The target was a YCII-related domain-containing protein from Pseudomonadota: MQFMLIFNETATDFEQRVNPATAPAYWDAWTAYIGAMGQAGVIVHGNGLQEPHHGTQVQIRDGKRVIHDGPYADSKEHLGGYFVIEVPGLDQALEWAARSPNATTGTTEVRPVLVMTPST

The starting design was a 92-residue minibinder: MSKEEKKKIRIKFLKKNQKKFEKKFRKLGVSEEDIKELIDGLFKLLKEQAEEAEIYQQQPVFANFLVKKGGGKEAYEFLSSVIKQLVKAVNQ

Backbone model:
Amino acid sequence: MQFMLIFNETATDFEQRVNPATAPAYWDAWTAYIGAMGQAGVIVHGNGLQEPHHGTQVQIRDGKRVIHDGPYADSKEHLGGYFVIEVPGLDQALEWAARSPNATTGTTEVRPVLVMTPST
Amino acid sequence: MSKEEKKKIRIKFLKKNQKKFEKKFRKLGVSEEDIKELIDGLFKLLKEQAEEAEIYQQQPVFANFLVKKGGGKEAYEFLSSVIKQLVKAVNQ
């Protein structure tokens, strides 16, 4: 079964990425986590994403493009990255989610992937 | 220090230590083909990026490359050490 692990990070988590005092430990933790998932053979694909201020939002309103730079204003947590994993079921996906470096400070969401129609 | 100076220093450091790093990866069981691809990727990274944050954020990407090729924990931990050495090369 495939699940998307959605890593939501706080502003403090994102600051740790670039602060010289914390950046080595931050990226070491993510390296270790990704390494463990890769050794278990569960990774289908995934990426880290740049900080929320690099994002751009697009809406269509009254036939016009509406552009906003930066993160959603009403959230204290923002998407930092994701992985799609292949595991036997939800319990295994939740175990991997709980191990994520951001799970103690932010939130890791587990979302089942839409079932693809198998070819014959 | 300018972005171009940082890039030059780190590229020189990698060139100087390349054979030592390759020998260690080989001892840790990484294939010659995968070592070449890894080292080429590190040169490309250092040619493109001058800031610490931009270099560090690539560490998990290179680690995942090693794991997909059958590399163990020791291999991606050594990679993490290489990344730190490359970042700190401008502080000599």
């Amino acid at each position: 079964m495939q699940f998307m692990l959605i890593f939501n990070e706080t502003a403090t988590d994102f600051e740790q990425r670039v602060n010289p005092a914390t950046a080595p430990a931050y990226w070491d933790a993510w390296t270790a986590y990704i390494g463990a998932m890769g050794q278990a053979g569960v990774i289908v694909h995934g990426n880290g994403l740049q900080e929320p201020h690099h994002g751009t939002q697009v809406q269509i309103r009254d036939g016009k493009r509406v552009i906003h730079d930066g993160p959603y204003a009403d959230s204290k947590e923002h998407l930092g990255g994701y992985f799609v994993i292949e595991v036997p079921g939800l319990d295994q996906a939740l175990e991997w989610a709980a191990r994520s470096p951001n799970a103690t400070t932010g939130t890791t969401e587990v979302r089942p992937v839409l079932v693809m129609t198998p070819s014959t | 220090m300018s972005k171009e100076e940082k890039k030059k220093i780190r590229i020189k450091f990698l060139k100087k230590n390349q054979k030592k790093f390759e020998k260690k990866f080989r001892k840790l069981g990484v294939s010659e083909e995968d070592i070449k691809e890894l080292i080429d990727g590190l040169f490309k990274l250092l040619k493109e990026q001058a800031e610490e944050a931009e270099i560090y954020q690539q560490q998990p990407v290179f680690a995942n490359f090693l794991v997909k090729k059958g590399g163990g924990k020791e291999a991606y931990e050594f990679l993490s050490s290489v990344i730190k050495q490359l970042v700190k090369a401008v502080n000599q």

The site was a largely helical surface of the target, bordered by strands. From binder helix 3, A53 rested on target V18, Y56 on P24 and W27, Q57 and P60 on W27, N64 on I34, and V67 on G38, while Q59 hydrogen-bonded to target D28 and T31. From binder helix 4, Y76 lay over target G35 and K84 formed a salt bridge with target D28. All structures and binding outcomes described here were computed, not measured. Each round mutated the template, meaning the best binder so far.

Round 1 combined P60→A, A63→L and G72→K. P60 sat against target W27, while A63 in helix 3 grazed T31 and the loop residue G72 grazed Q39. Predicted affinity decreased. A60 kept W27, L63 reached target T31 and I34, and K72 found no steady partner. Binder Q59 lost its hydrogen bond to D28, so the added bulk may have shifted the helix.

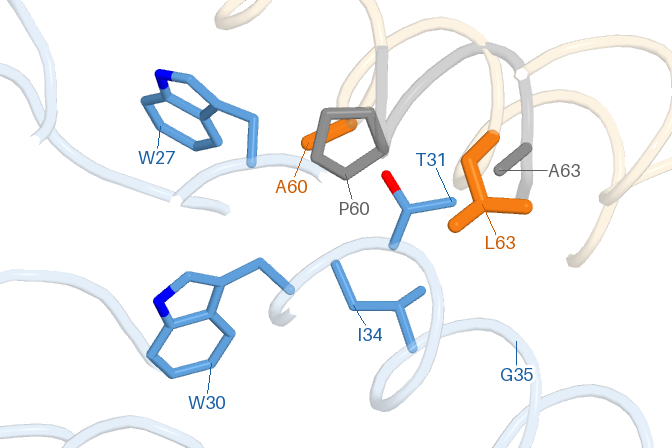
P60→A and A63→L near target W27, T31 and I34, with old side chains in gray, new ones in orange and target residues in blue. In every panel, a dashed line is a polar contact in that particular model; the text counts only contacts that most of the models share.

Round 2 made I39→F in binder helix 2, which had no steady target contact, and K73→P and Y76→F in helix 4, where K73 brushed target Q39 and Y76 covered G35. Predicted affinity decreased sharply. The complex could not be modelled reliably, leaving no contacts to explain the loss.

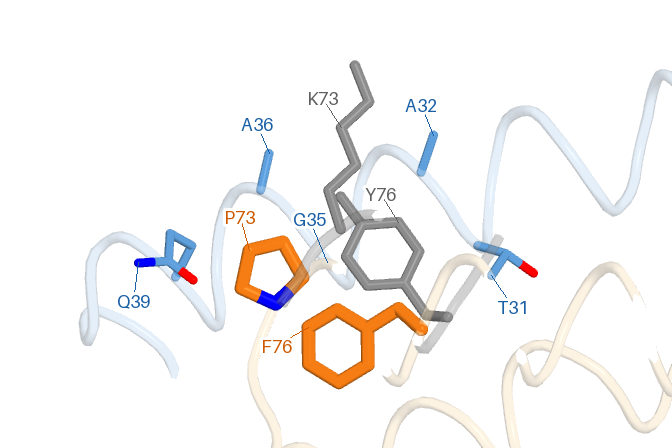
Y76→F and K73→P near target T31, G35 and Q39.

Round 3 tried P60→T, N64→W and S80→L. P60 and N64 touched target W27 and I34 respectively, and S80 in helix 4 only skimmed D28 and T31. The result was a decrease in predicted affinity. T60 added target T31 and I34, W64 added I43, and L80 leaned on T31. Wider contact was evidently not enough, and no single culprit stood out.

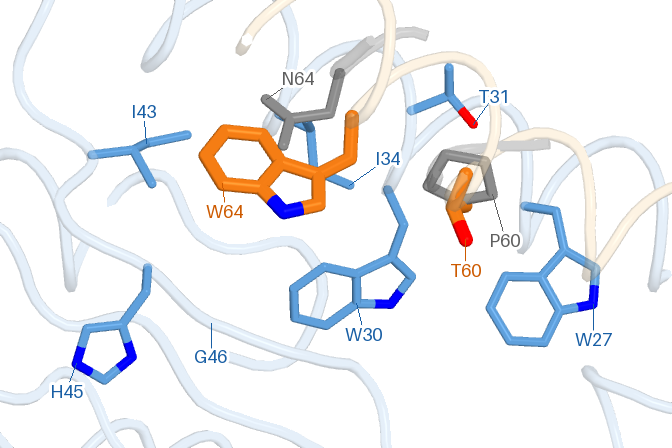
P60→T and N64→W near target W27, I34 and I43.

Round 4 tested S80→M alone, replacing the serine at the edge of target D28 and T31. Predicted affinity was essentially unchanged, and the starting design remained the template. Methionine packed against both residues, but binder K84 lost its salt bridge to D28, so gain and loss may have cancelled.

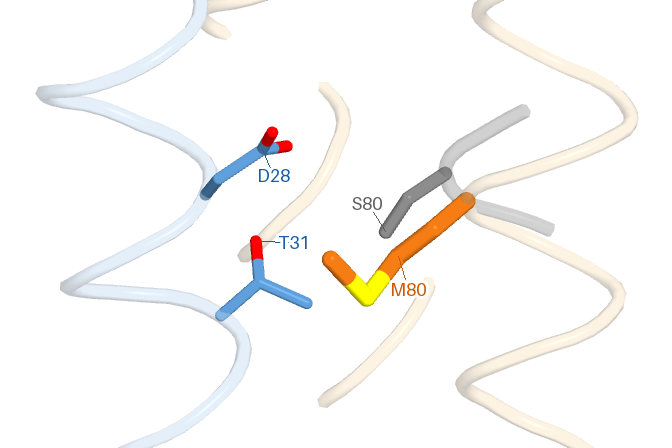
S80→M beside target D28 and T31.

Round 5 paired N64→M, on target I34, with K73→P, just within reach of target Q39. Predicted affinity increased, and both mutations entered the template. M64 kept I34 and extended to target F83, while P73 still only brushed Q39. A flexible, nonpolar side chain plausibly suited this hydrophobic patch better than an amide, although neither mutation was tested alone.

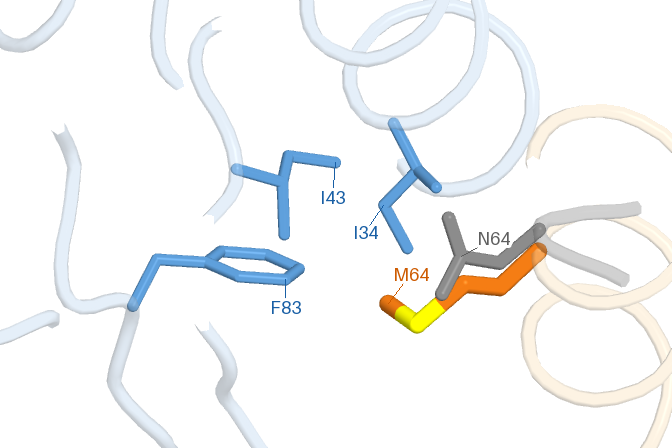
N64→M near target I34, I43 and F83.

Round 6 altered helix 4 with Y76→F, S80→A and K84→H, at the ring over target G35, the serine near D28 and T31, and the salt bridge to D28. Predicted affinity held about level, so the template stayed. F76 kept G35, A80 grazed D28, and H84 touched target P24 and hydrogen-bonded to D28, perhaps compensating for the missing salt bridge.

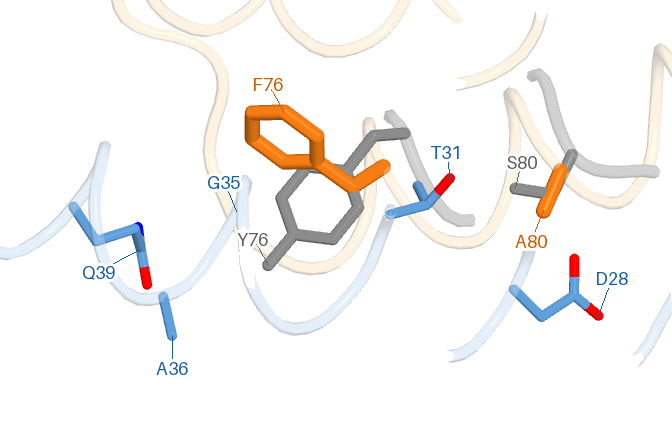
Y76→F and S80→A near target D28, T31 and G35.

Round 7 made one mutation, V67→A, shortening the side chain that rested on target G38. This increased predicted affinity and was carried forward. A67 made only light contact with target I34, G38 and I43, and the backbone of binder G71 lost a hydrogen bond to Q39. However, binder A63 now packed against target T31 and I34, and Y76 gained T31. The smaller residue probably let the neighboring helices settle closer.

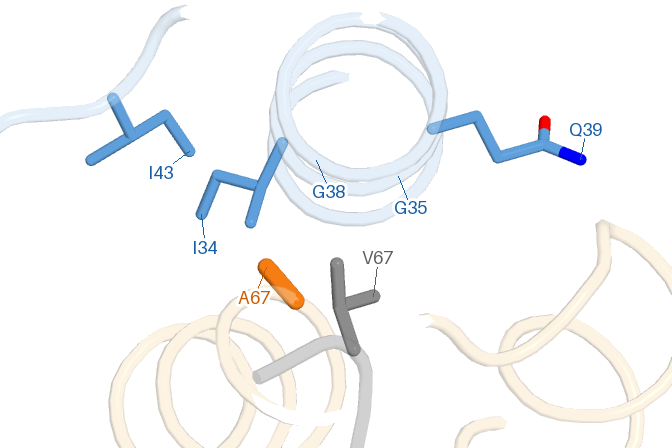
V67→A facing target I34, G38 and I43.

Round 8 repeated S80→M on the new template, where S80 hydrogen-bonded to target D28. This time predicted affinity decreased. M80 again lay against D28 and T31, and the binder's K84 salt bridge again disappeared. The mutation now also cost the serine's hydrogen bond and Y76's contact with T31, which may explain the difference from round 4.

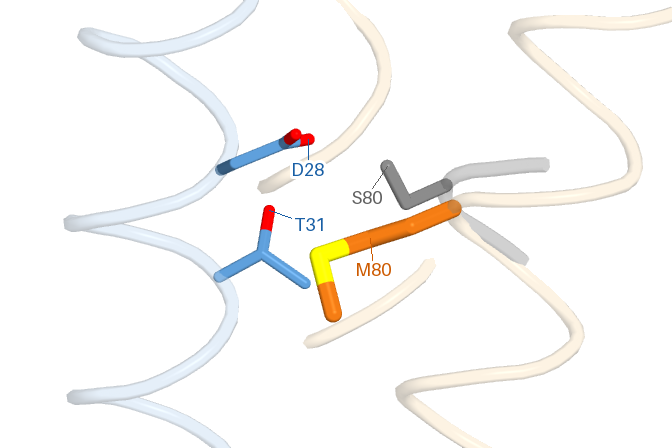
S80→M next to target D28 and T31.

Round 9 joined Y76→F to S80→M, changing the ring on target T31 and G35 as well as the serine bonded to D28. A decrease in predicted affinity followed. F76 held only G35, and M80 packed as before with the salt bridge absent. The resemblance to round 8 pointed to the methionine.

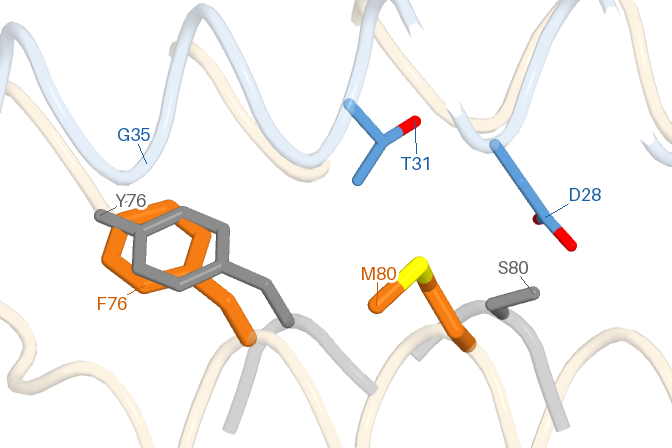
Y76→F and S80→M near target D28, T31 and G35.

Round 10 applied Y76→F and S80→M at those same contacts, plus K44→E at a helix 2 position with no steady target partner. Predicted affinity again decreased. E44 stayed clear of the target, and F76 and M80 behaved as in round 9. Binder G71 regained its backbone bond to target Q39, apparently too little to offset the lost bonds to D28.

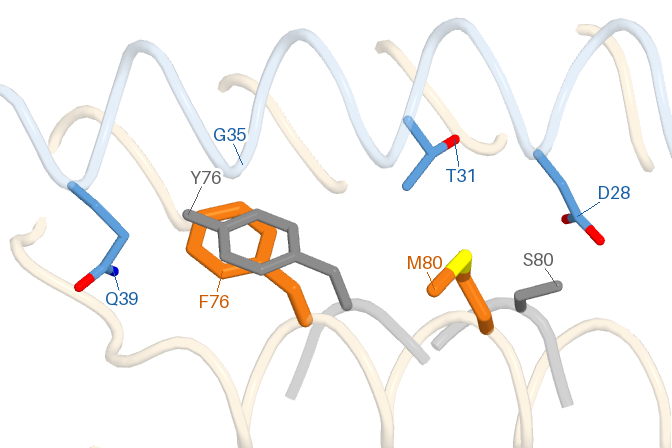
Y76→F and S80→M with target D28, T31, G35 and Q39.

Round 11 introduced Y56→F, A67→L and Y76→I. Y56 lay on target P24 and W27, A67 lightly met I34, G38 and I43, and Y76 covered T31 and G35. There was a large decrease in predicted affinity. F56 kept its partners and L67 pressed on I34 and G38, but I76 scarcely reached the target. Binder A63 lost its packing and S80 its hydrogen bond. Leucine may have propped the interface open, while isoleucine lacked a flat face to lay over glycine.

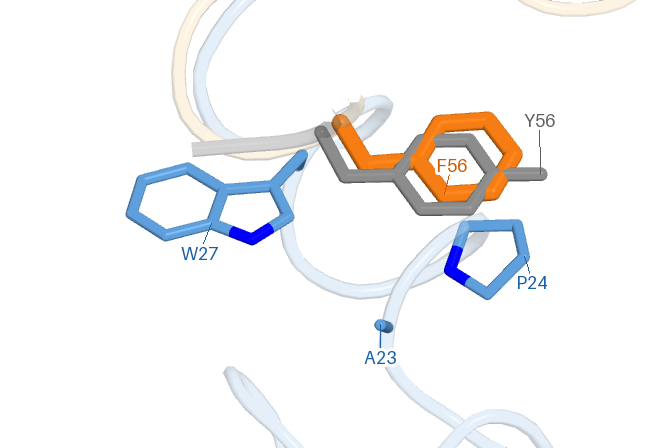
Y56→F beside target A23, P24 and W27.

Round 12 combined M64→G with K84→R. In this template M64 touched target I34, I43 and F83, and K84 paired with D28. Predicted affinity decreased steeply. R84 preserved the salt bridge, though binder S80 lost its hydrogen bond, and G64 hardly met I34. Emptying the hydrophobic patch was the likeliest cause, and glycine may also have weakened the helix.

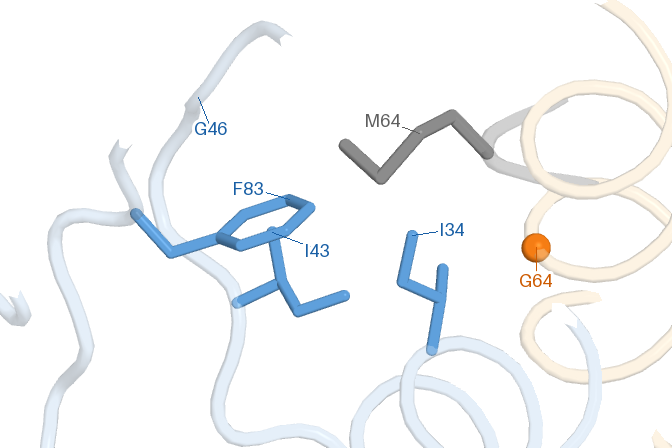
M64→G near target I34, I43 and F83.

Round 13 made Y56→F, A63→I and K84→R, at residues contacting target P24 and W27, T31 and I34, and D28 respectively. Predicted affinity decreased greatly. All three replacements kept those partners, yet binder M64 lost I34, Y76 lost T31, and S80 lost its bond to D28. Branched isoleucine may have acted as a wedge, although the other mutations could have contributed.

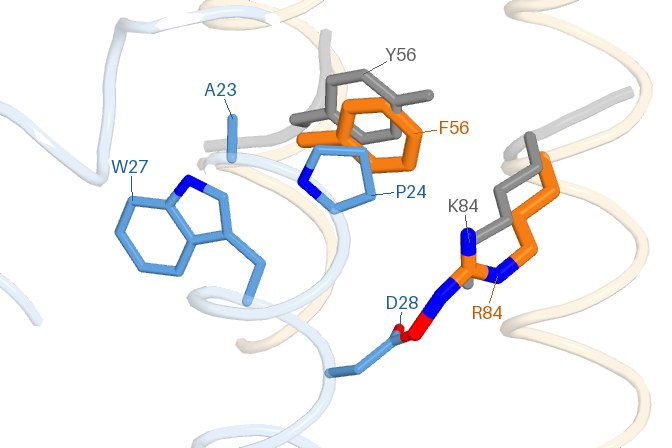
Y56→F and K84→R near target P24, W27 and D28.

Round 14 tried P60→R and K84→Q, replacing the proline on target W27 and the lysine paired with D28. The pair decreased predicted affinity. R60 still touched W27, but Q84 made no lasting contact, suggesting that removing the charge opposite D28 was costly.

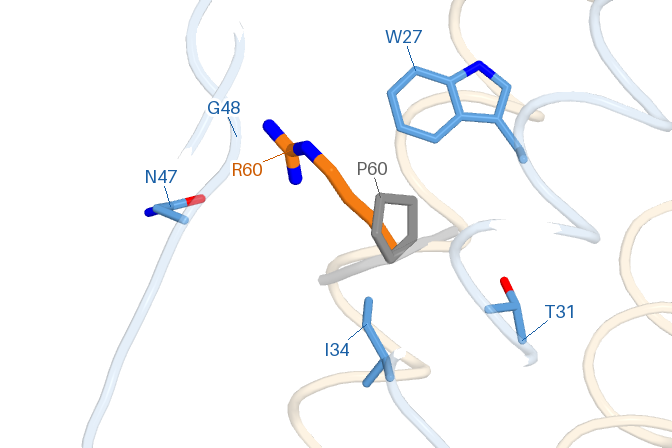
P60→R near target W27, T31 and I34.

Round 15 brought Q57→L, G72→L and Y76→Q. Q57 rested on target W27, G72 skimmed Q39, and Y76 covered T31 and G35. Predicted affinity decreased by a wide margin. L57 only grazed target R17, W27 and E51, L72 had no steady partner, and Q76 kept the tyrosine's contacts. Looser packing on W27 and loss of the aromatic ring were both plausible causes.

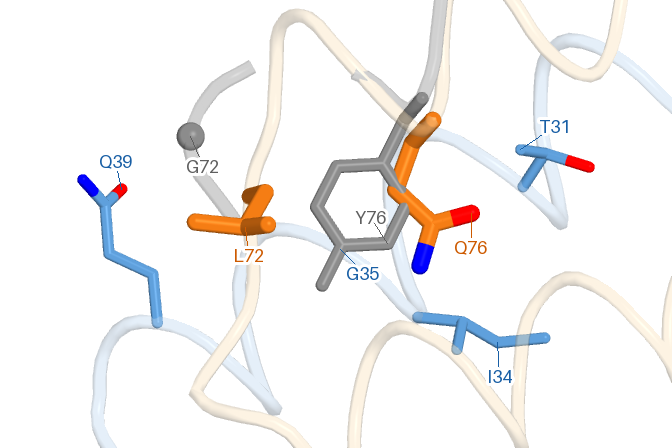
Y76→Q and G72→L near target T31, G35 and Q39.

Round 16 paired P60→R, on target W27, with M64→V, on target I34, I43 and F83. A large decrease in predicted affinity resulted. R60 spread across target W27, W30, I34 and G48 but approached the positively charged R17, and V64 no longer reached I43. Charge repulsion and shorter hydrophobic reach probably both mattered.

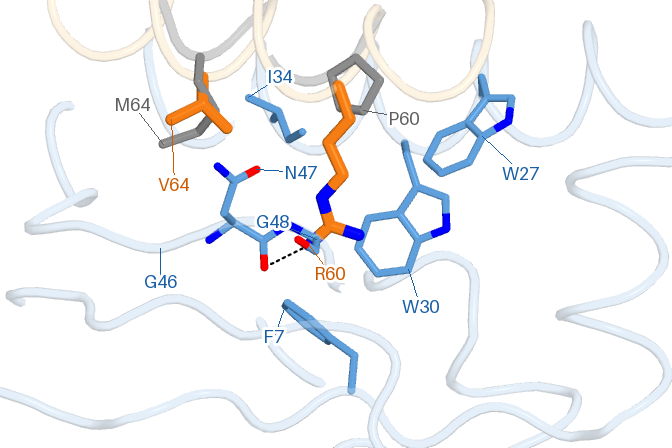
P60→R and M64→V near target W27, W30, I34 and G48.

Round 17 combined L28→A, G72→K and Y76→F. Binder L28, in helix 1, had no steady target contact, while G72 brushed target Q39 and Y76 lay on T31 and G35. Predicted affinity increased, and all three joined the template. Neither A28 nor K72 engaged the target steadily, and F76 kept both contacts. The tyrosine hydroxyl seemed dispensable, but the contacts did not explain the gain.

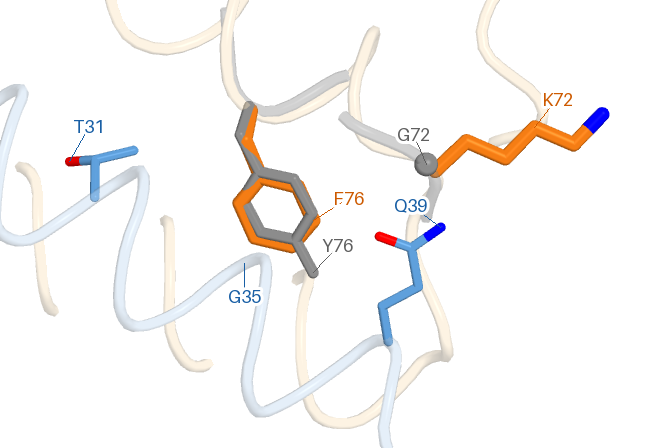
Y76→F and G72→K near target T31, G35 and Q39.

Round 18 made Y56→V and A67→K, changing the ring on target P24 and W27 and the alanine close to I34, G38 and I43. Predicted affinity decreased drastically. No reliable bound arrangement emerged, so blaming the lost ring or crowding by lysine would be conjecture.

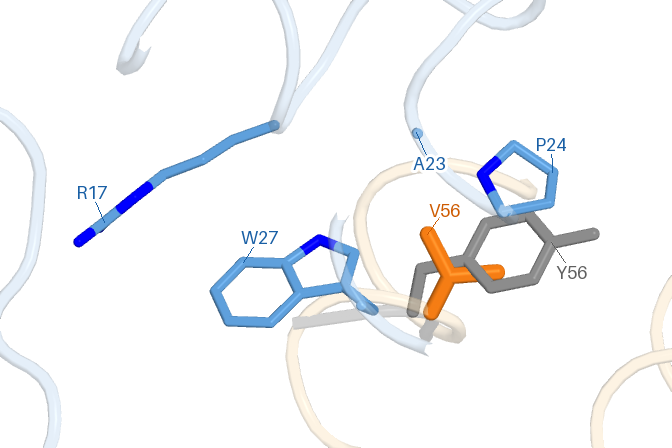
Y56→V near target R17, P24 and W27.

The best design came from round 17 and carried L28→A, N64→M, V67→A, G72→K, K73→P and Y76→F. Its interface was modelled with confidence, and its predicted affinity was far above that of the start. Its sequence was: MSKEEKKKIRIKFLKKNQKKFEKKFRKAGVSEEDIKELIDGLFKLLKEQAEEAEIYQQQPVFAMFLAKKGGKPEAFEFLSSVIKQLVKAVNQ

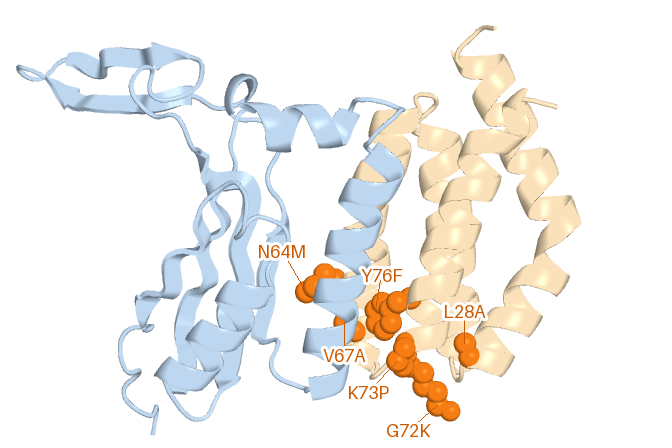
The final complex, with the target in pale blue, the binder in pale orange and side chains that differ from the start as orange spheres.

Overall, the predictions favored close seating of binder helices 3 and 4 on this target. Binder Y56, Q57, Q59 and P60 surrounded target W27, with A53 on V18. Position 64 appeared to suit a long, nonpolar side chain, with methionine spanning target I34, I43 and F83. Position 76 suited an aromatic ring over target T31 and G35. Alanine was favored at binder positions 63 and 67, though only the effect at 67 was isolated. Target D28 was best served by polar partners: hydrogen bonds from Q59 and S80 and a salt bridge from K84.

The predictions disfavored methionine at binder position 80 once the serine's hydrogen bond had formed. On the weaker evidence of combined mutations, they also disfavored bulk at 63 or 67, glycine or valine at 64, arginine at 60, and loss of the ring at 56 or 76. Larger side chains often added contacts of their own while neighbors lost theirs, and the one gain traceable to a single mutation came from making a side chain smaller.